Client: The target is a multiprotein-bridging factor 1 family protein from Streptomyces, possibly just one domain of it. Its site mixes a tryptophan and aliphatic groups with charges of both signs, spread over helices and loops. How does a nanobody cover the greasy parts while satisfying the charges?

The target sequence is: MTEEQARGLGEYIKRLRESKGRGVRELARWSGLDAEVILRLESGHARHPRLDTLSSLASALEITLVDMLAESGQTTACGVPCIAAHLRQCYGHLPESVIREVEERVHRAASENDGVQQDLPPQQT

The starting nanobody is: QVQLQESGGGLVQSGGSLRLSCAASRNISIFNRMGWYRQAPGNQRELVASILSNGHIAYVDSVKGRFTISRDIAENTVYLQMNSLNPEDTAVYYCKGFEQYFLTASTYWGKGTQVTVSS

Co-folded model of the target and the binder:
Amino acid sequence: MTEEQARGLGEYIKRLRESKGRGVRELARWSGLDAEVILRLESGHARHPRLDTLSSLASALEITLVDMLAESGQTTACGVPCIAAHLRQCYGHLPESVIREVEERVHRAASENDGVQQDLPPQQT
Amino acid sequence: QVQLQESGGGLVQSGGSLRLSCAASRNISIFNRMGWYRQAPGNQRELVASILSNGHIAYVDSVKGRFTISRDIAENTVYLQMNSLNPEDTAVYYCKGFEQYFLTASTYWGKGTQVTVSS
Repeated sequence: MTEEQARGLGEYIKRLRESKGRGVRELARWSGLDAEVILRLESGHARHPRLDTLSSLASALEITLVDMLAESGQTTACGVPCIAAHLRQCYGHLPESVIREVEERVHRAASENDGVQQDLPPQQT
Repeated sequence: QVQLQESGGGLVQSGGSLRLSCAASRNISIFNRMGWYRQAPGNQRELVASILSNGHIAYVDSVKGRFTISRDIAENTVYLQMNSLNPEDTAVYYCKGFEQYFLTASTYWGKGTQVTVSS
């Protein structure tokens, strides 16, 4: 990611952690990450954070990985309609058809109450 | 939807043990985080123990060494083994599951089970 994106991600992580009343040491405990890893992320010095690191943080902070990436500096934020862009950025080895099918299934589930898929057979077009 | 049902609460003497169970209606491997919370009267719910999908386990300081969280994926059940209980552990204990997909997140709470530790 760019330097600006790394700053945005770090600022978002710090703001979210502080809004939940957690210190860096506490977040390290609940996420299973070293405090130094969290500090590097929050300061914007981690230009290539591992996906498993981001996933552990998202789980401990109880946010989606997409929310974390979308808030990382506004330049990568694309909201709900941009799931395909996030998949390409994070999972760039997936075939385009797989990315679109995942986007369609996730979007449908997210747009229905409680994620229930009722009377909506796969619509491939 | 996922339903979570706690069991195993009750009355126990100080120094005793209880094992709480949280049975899920779906495969618990879908949860990015499962945890046990407790709430004493007049207090906010407190996170007591959690387990992440990658297997990382953590505890609040007041229960370290006394409580053990575990999960049995085949039984779709999360456990909290509570040893060396003291009256300060008295609370309603809640199971929580946090599931996320790319665009959405869902939080599931059990109804709670009362744990009462007599002195």

Consultant: We can compare each variant with the template, meaning the best design so far. All the structures and binding effects here are computed, and none is measured. Numbering is sequential along each chain, with no antibody scheme.

Client: What does F98R+T104I do in the binder's CDR3?

Consultant: Predicted binding is much weaker. In the template, F98 lies against target E62 and I63, while T104 only grazes target T64. The variant has no reliable pose, so its contacts are unknown. Arginine might seem a good partner for E62, but it may replace a flat hydrophobic ring poorly. Either substitution could be responsible.

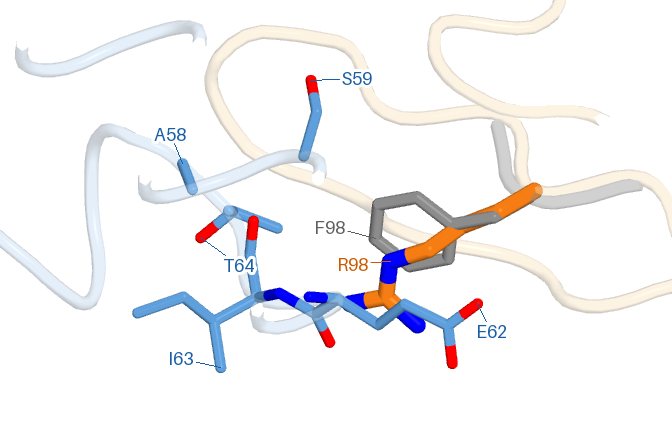
F98R, laid onto the template's pose near target E62, I63 and T64, with the old side chain gray, the new one orange and target residues blue. These views use one predicted model apiece and draw its polar contacts as dashes; the discussion ignores those that don't recur across predictions.

Client: And F98H+F102V, in the same loop?

Consultant: Predicted affinity falls. Besides the F98 contacts, this puts at risk the packing of binder F102 against target I83 and V106. Histidine is more polar than phenylalanine and valine is shorter, but the model cannot place this variant with confidence, and the two effects cannot be separated.

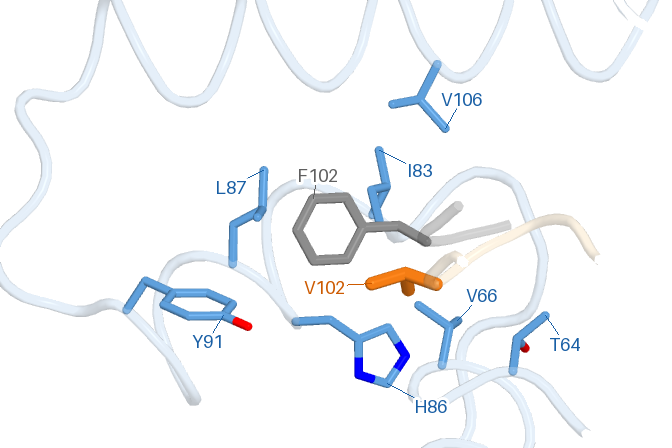
F102V on the template's pose, with target V66, I83 and V106 among the residues drawn.

Client: What about Y101E in CDR3?

Consultant: Predicted binding is essentially unchanged. Neither tyrosine nor glutamate holds a steady contact with the target. The pose shifts, bringing binder F102 against target P95 and V98, and binder L103 against target E101, for no net benefit. The template stays as it is.

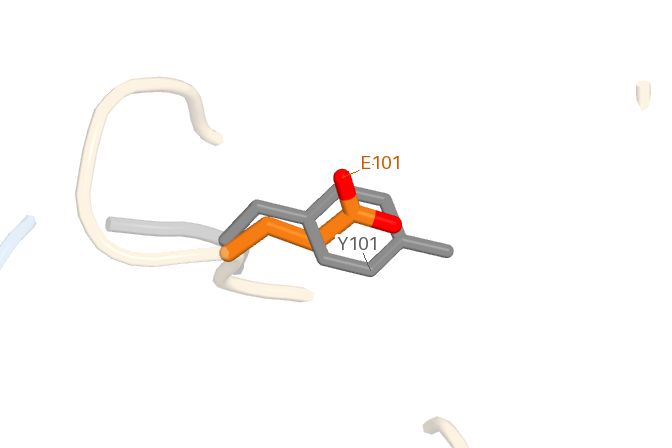
Y101E, with the old binder laid onto the new pose and no target residue close enough to draw.

Client: How does A58G fare in CDR2?

Consultant: It is less likely to bind, by the model. The methyl group of binder A58 rests against target R29 and W30, and with glycine there is no dependable pose. I infer that this small piece of packing matters, though glycine may also loosen the backbone.

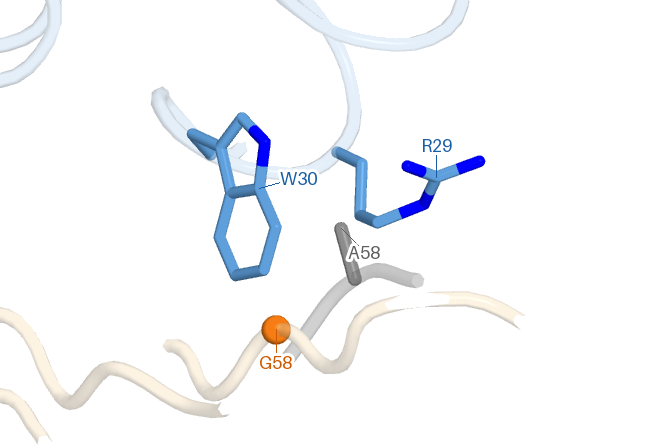
A58G beside target R29 and W30.

Client: What happens with K96R, at the base of CDR3?

Consultant: Predicted binding is reduced. Binder K96 forms a salt bridge with target E62, whereas the arginine variant's placement is uncertain. Since the charge is preserved, the likely issue is geometry: the broad guanidinium group may not fit where lysine's compact tip does.

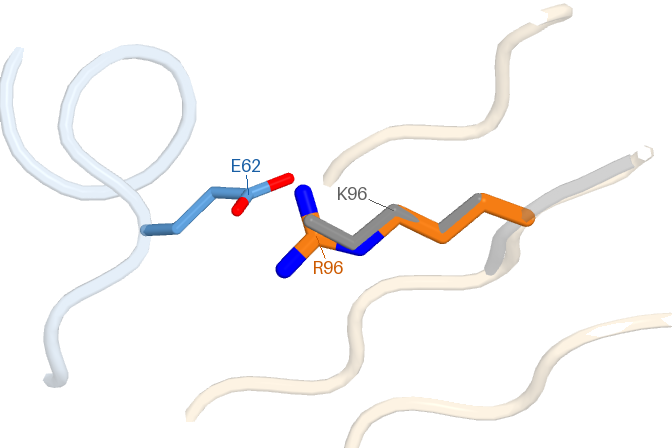
K96R on the template's pose, next to target E62.

Client: And N32V+L52T, in CDR1 and CDR2?

Consultant: Predicted affinity drops. Binder position 32 just brushes target S59 either way, but the shorter T52 loses the contact that L52 makes with target S31. The pose shifts, and binder R33 gives up its salt bridge and packing with target E62, also moving away from target R22. It gains hydrogen bonds to target S59 and the W30 backbone, and binder F102 meets target L65. These gains apparently fail to compensate, though neither substitution is tested alone.

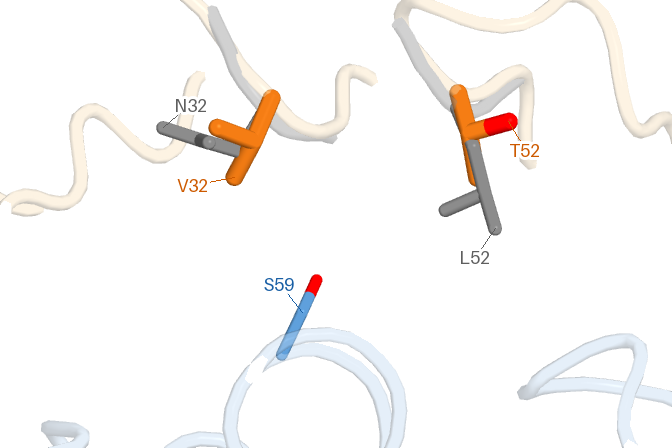
N32V+L52T near target S59, with the old binder laid onto the new pose.

Client: What about R33Y+Y59L, again in CDR1 and CDR2?

Consultant: This variant is far less likely to bind, by the model, and has no trustworthy pose. Binder R33 pairs with target E62 and hydrogen-bonds to the target A60 backbone, despite sitting near the like-charged target R22. Binder Y59 bonds to target R29 through its backbone, which leucine could in principle also do. That makes the lost positive charge my main suspect, without ruling out Y59L.

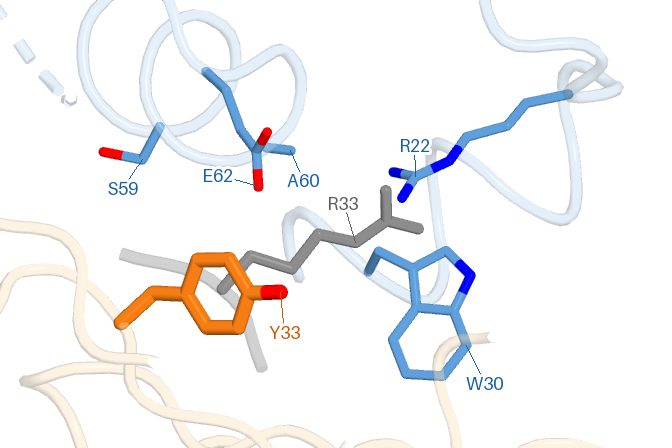
R33Y among target R22, W30, S59, A60 and E62.

Client: What does L103E do in CDR3?

Consultant: Predicted binding is stronger, and this becomes the template. Binder L103 packs against target V66 and V80, while E103, in a shifted pose, only skims target T64 and V66. The contacts do not explain the gain. Perhaps a water-friendly residue lets the loop settle more comfortably.

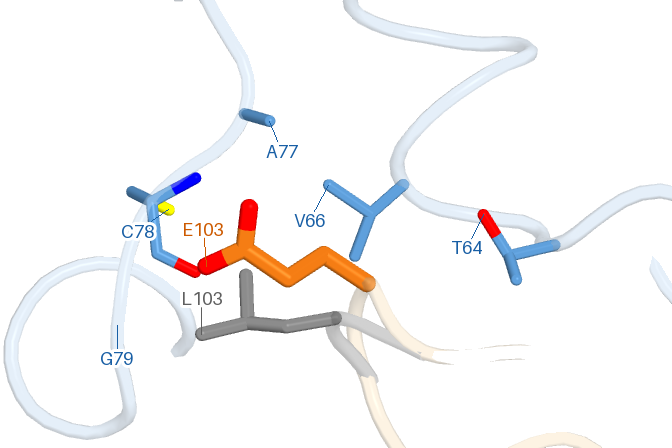
L103E near target T64 and V66, with the old binder laid onto the new pose.

Client: And S50Y in CDR2?

Consultant: Predicted affinity falls sharply. The small binder S50 sits directly against target W30. Tyrosine could in principle stack with a tryptophan, but the model finds no convincing arrangement for this variant. The ring probably takes up space that W30 needs.

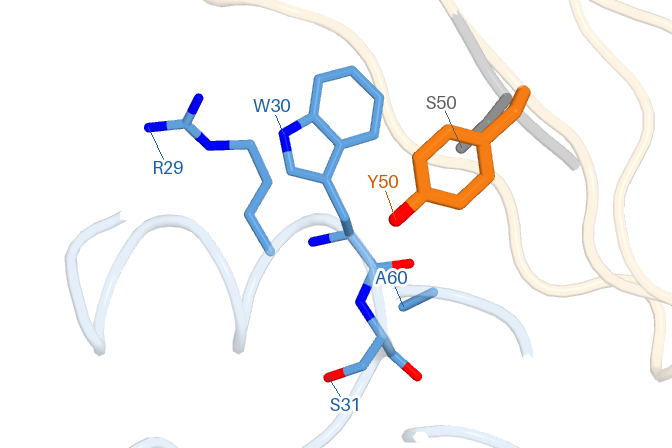
S50Y on the template's pose, with target R29, W30, S31 and A60.

Client: How about S106H in CDR3?

Consultant: Predicted binding stays about the same. Neither side chain makes lasting contact with the target, so the added ring seems to have nothing to engage. The template keeps serine.

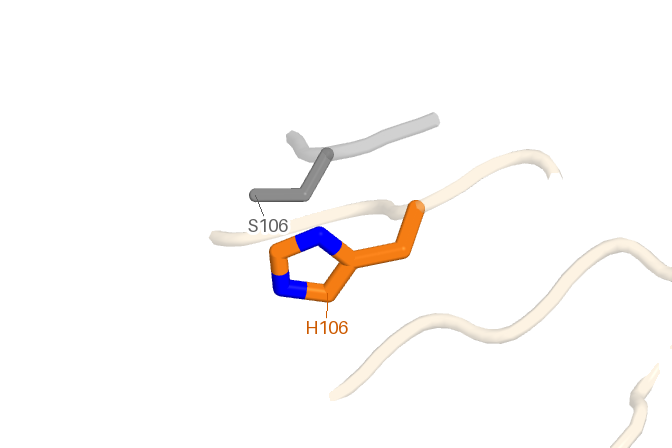
S106H, with no target residue near enough to be shown.

Client: And R26Q in CDR1?

Consultant: Predicted affinity holds roughly level. Binder position 26 has no steady target partner before or after, which suggests that its charge contributes little. The substitution is not carried forward.

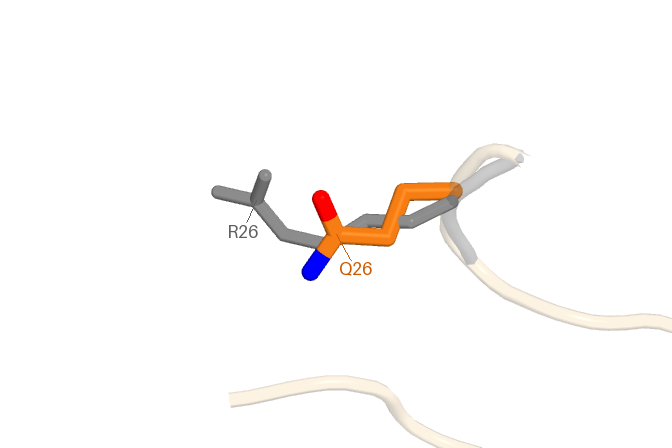
R26Q, with the old binder laid onto the new pose and no target residue in range.

Client: What comes of Q100A+Y101E in CDR3?

Consultant: Predicted binding is improved, and both enter the template. Binder Q100 packs against target T64 and hydrogen-bonds to the target L65 backbone, while A100 keeps only the packing. Binder position 101 still has no steady partner. The pose shifts, and binder F102 leaves target I83. Y101E alone is neutral on the starting design, which points toward Q100A, although the template now also carries L103E. Lost contacts cannot explain the gain, but a shorter side chain may let the loop seat better.

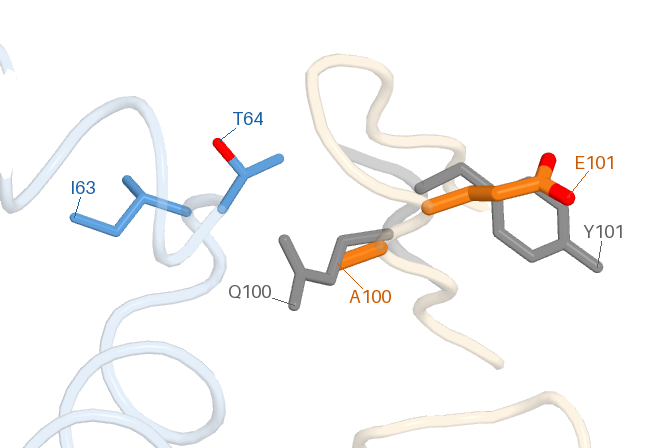
Q100A+Y101E near target I63 and T64, with the old binder laid onto the new pose.

Client: What about Y59N+F98H, in CDR2 and CDR3?

Consultant: Predicted binding is greatly reduced. In this template, binder Y59 only lightly touches target R29 and W30, and N59 restores a backbone hydrogen bond to R29. Binder H98 stays against target E62 but loses the phenylalanine's contact with target I63. Every variant altering position 98 lowers predicted affinity, which suggests that the hydrophobic ring matters, but each has a second substitution too.

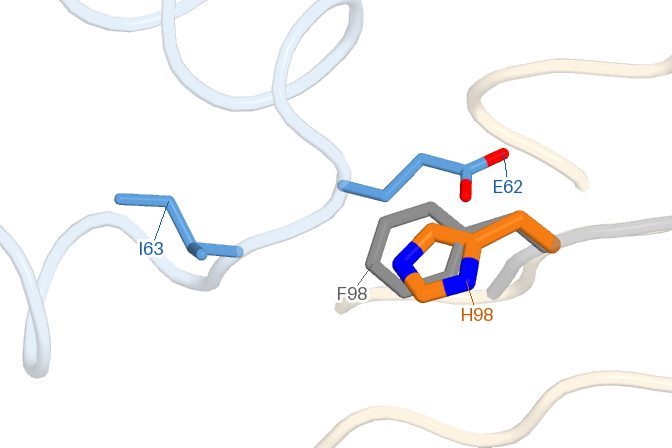
F98H beside target E62 and I63, with the old binder laid onto the new pose.

Client: And L52Q+F102Y, in those same loops?

Consultant: The model rates it less likely to bind. Binder Q52 trades leucine's packing on target S31 for hydrogen bonds to the backbone of target W30 and S31. Binder F102 lies against target V66 and V106, whereas Y102 contacts target L65, L94, P95 and V98, with main-chain hydrogen bonds to L65 and V66. Meanwhile, binder R33 and A100 lose their packing on target E62 and T64, respectively. The new bonds may not repay that loss plus the cost of stripping water from polar groups.

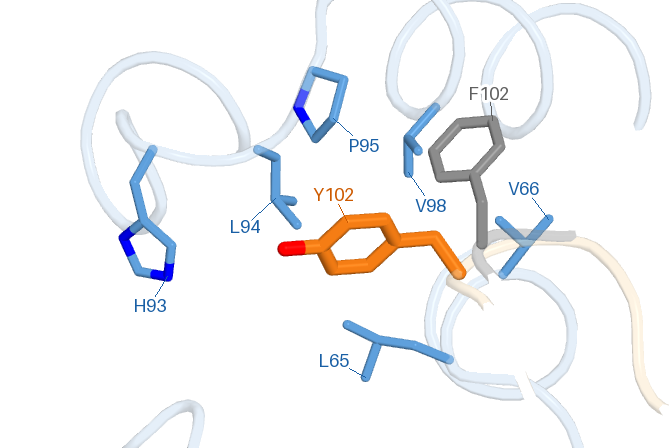
F102Y among target L65, V66, L94, P95 and V98, with the old binder laid onto the new pose.

Client: What does R33K+F102S do, in CDR1 and CDR3?

Consultant: Predicted affinity rises, and the template takes both. Binder K33 keeps the salt bridge and packing with target E62, without arginine's closeness to target R22. Binder S102 gives up packing on target V66 and V106, and only grazes V66 and target E101. Binder Y37 gains a hydrogen bond to E62 and binder V60 meets target W30, although binder E103 comes near the like-charged target E101. Less repulsion from R22 is a plausible reason, but the serine could contribute as well.

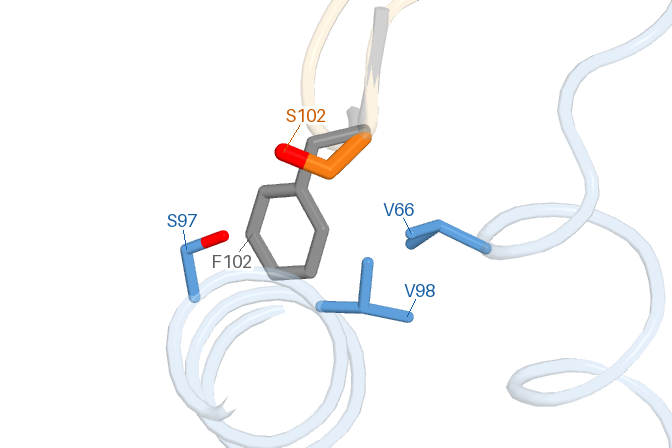
F102S near target V66, S97 and V98, with the old binder laid onto the new pose.

Client: Which design is best overall?

Consultant: The one carrying R33K+Q100A+Y101E+F102S+L103E. Its predicted binding is far stronger than that of the starting design, and its interface is modelled with confidence.

Its sequence is: QVQLQESGGGLVQSGGSLRLSCAASRNISIFNKMGWYRQAPGNQRELVASILSNGHIAYVDSVKGRFTISRDIAENTVYLQMNSLNPEDTAVYYCKGFEAESETASTYWGKGTQVTVSS

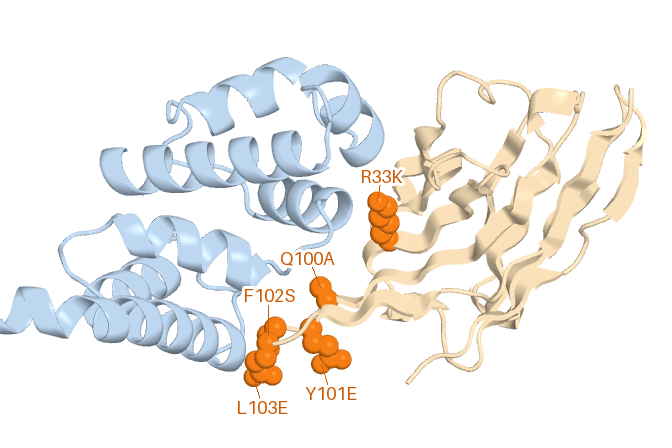
The whole final complex, with the target pale blue, the binder pale orange and side chains that differ from the start as orange spheres.

Client: So what does this target want from a binder?

Consultant: The predictions favor two anchors. Around target W30, they favor the small binder residues S50 and A58, with L47 and V60 completing the packing and L52 against target S31. Binder H56, Y59 and D61 secure the neighboring target R29 through hydrogen bonds and a salt bridge. Around target E62, they favor lysines at binder positions 33 and 96, a hydrogen bond from Y37, and the F98 ring reaching across to target I63.

Further along CDR3, the predictions favor small or polar residues: alanine at 100 against target T64, serine at 102 and glutamate at 103. They disfavor a bulky ring at 50, glycine at 58 and arginine at 96. Less certainly, because those substitutions come in pairs, they argue against losing the charge at 33 or putting polar residues at 52 or 98.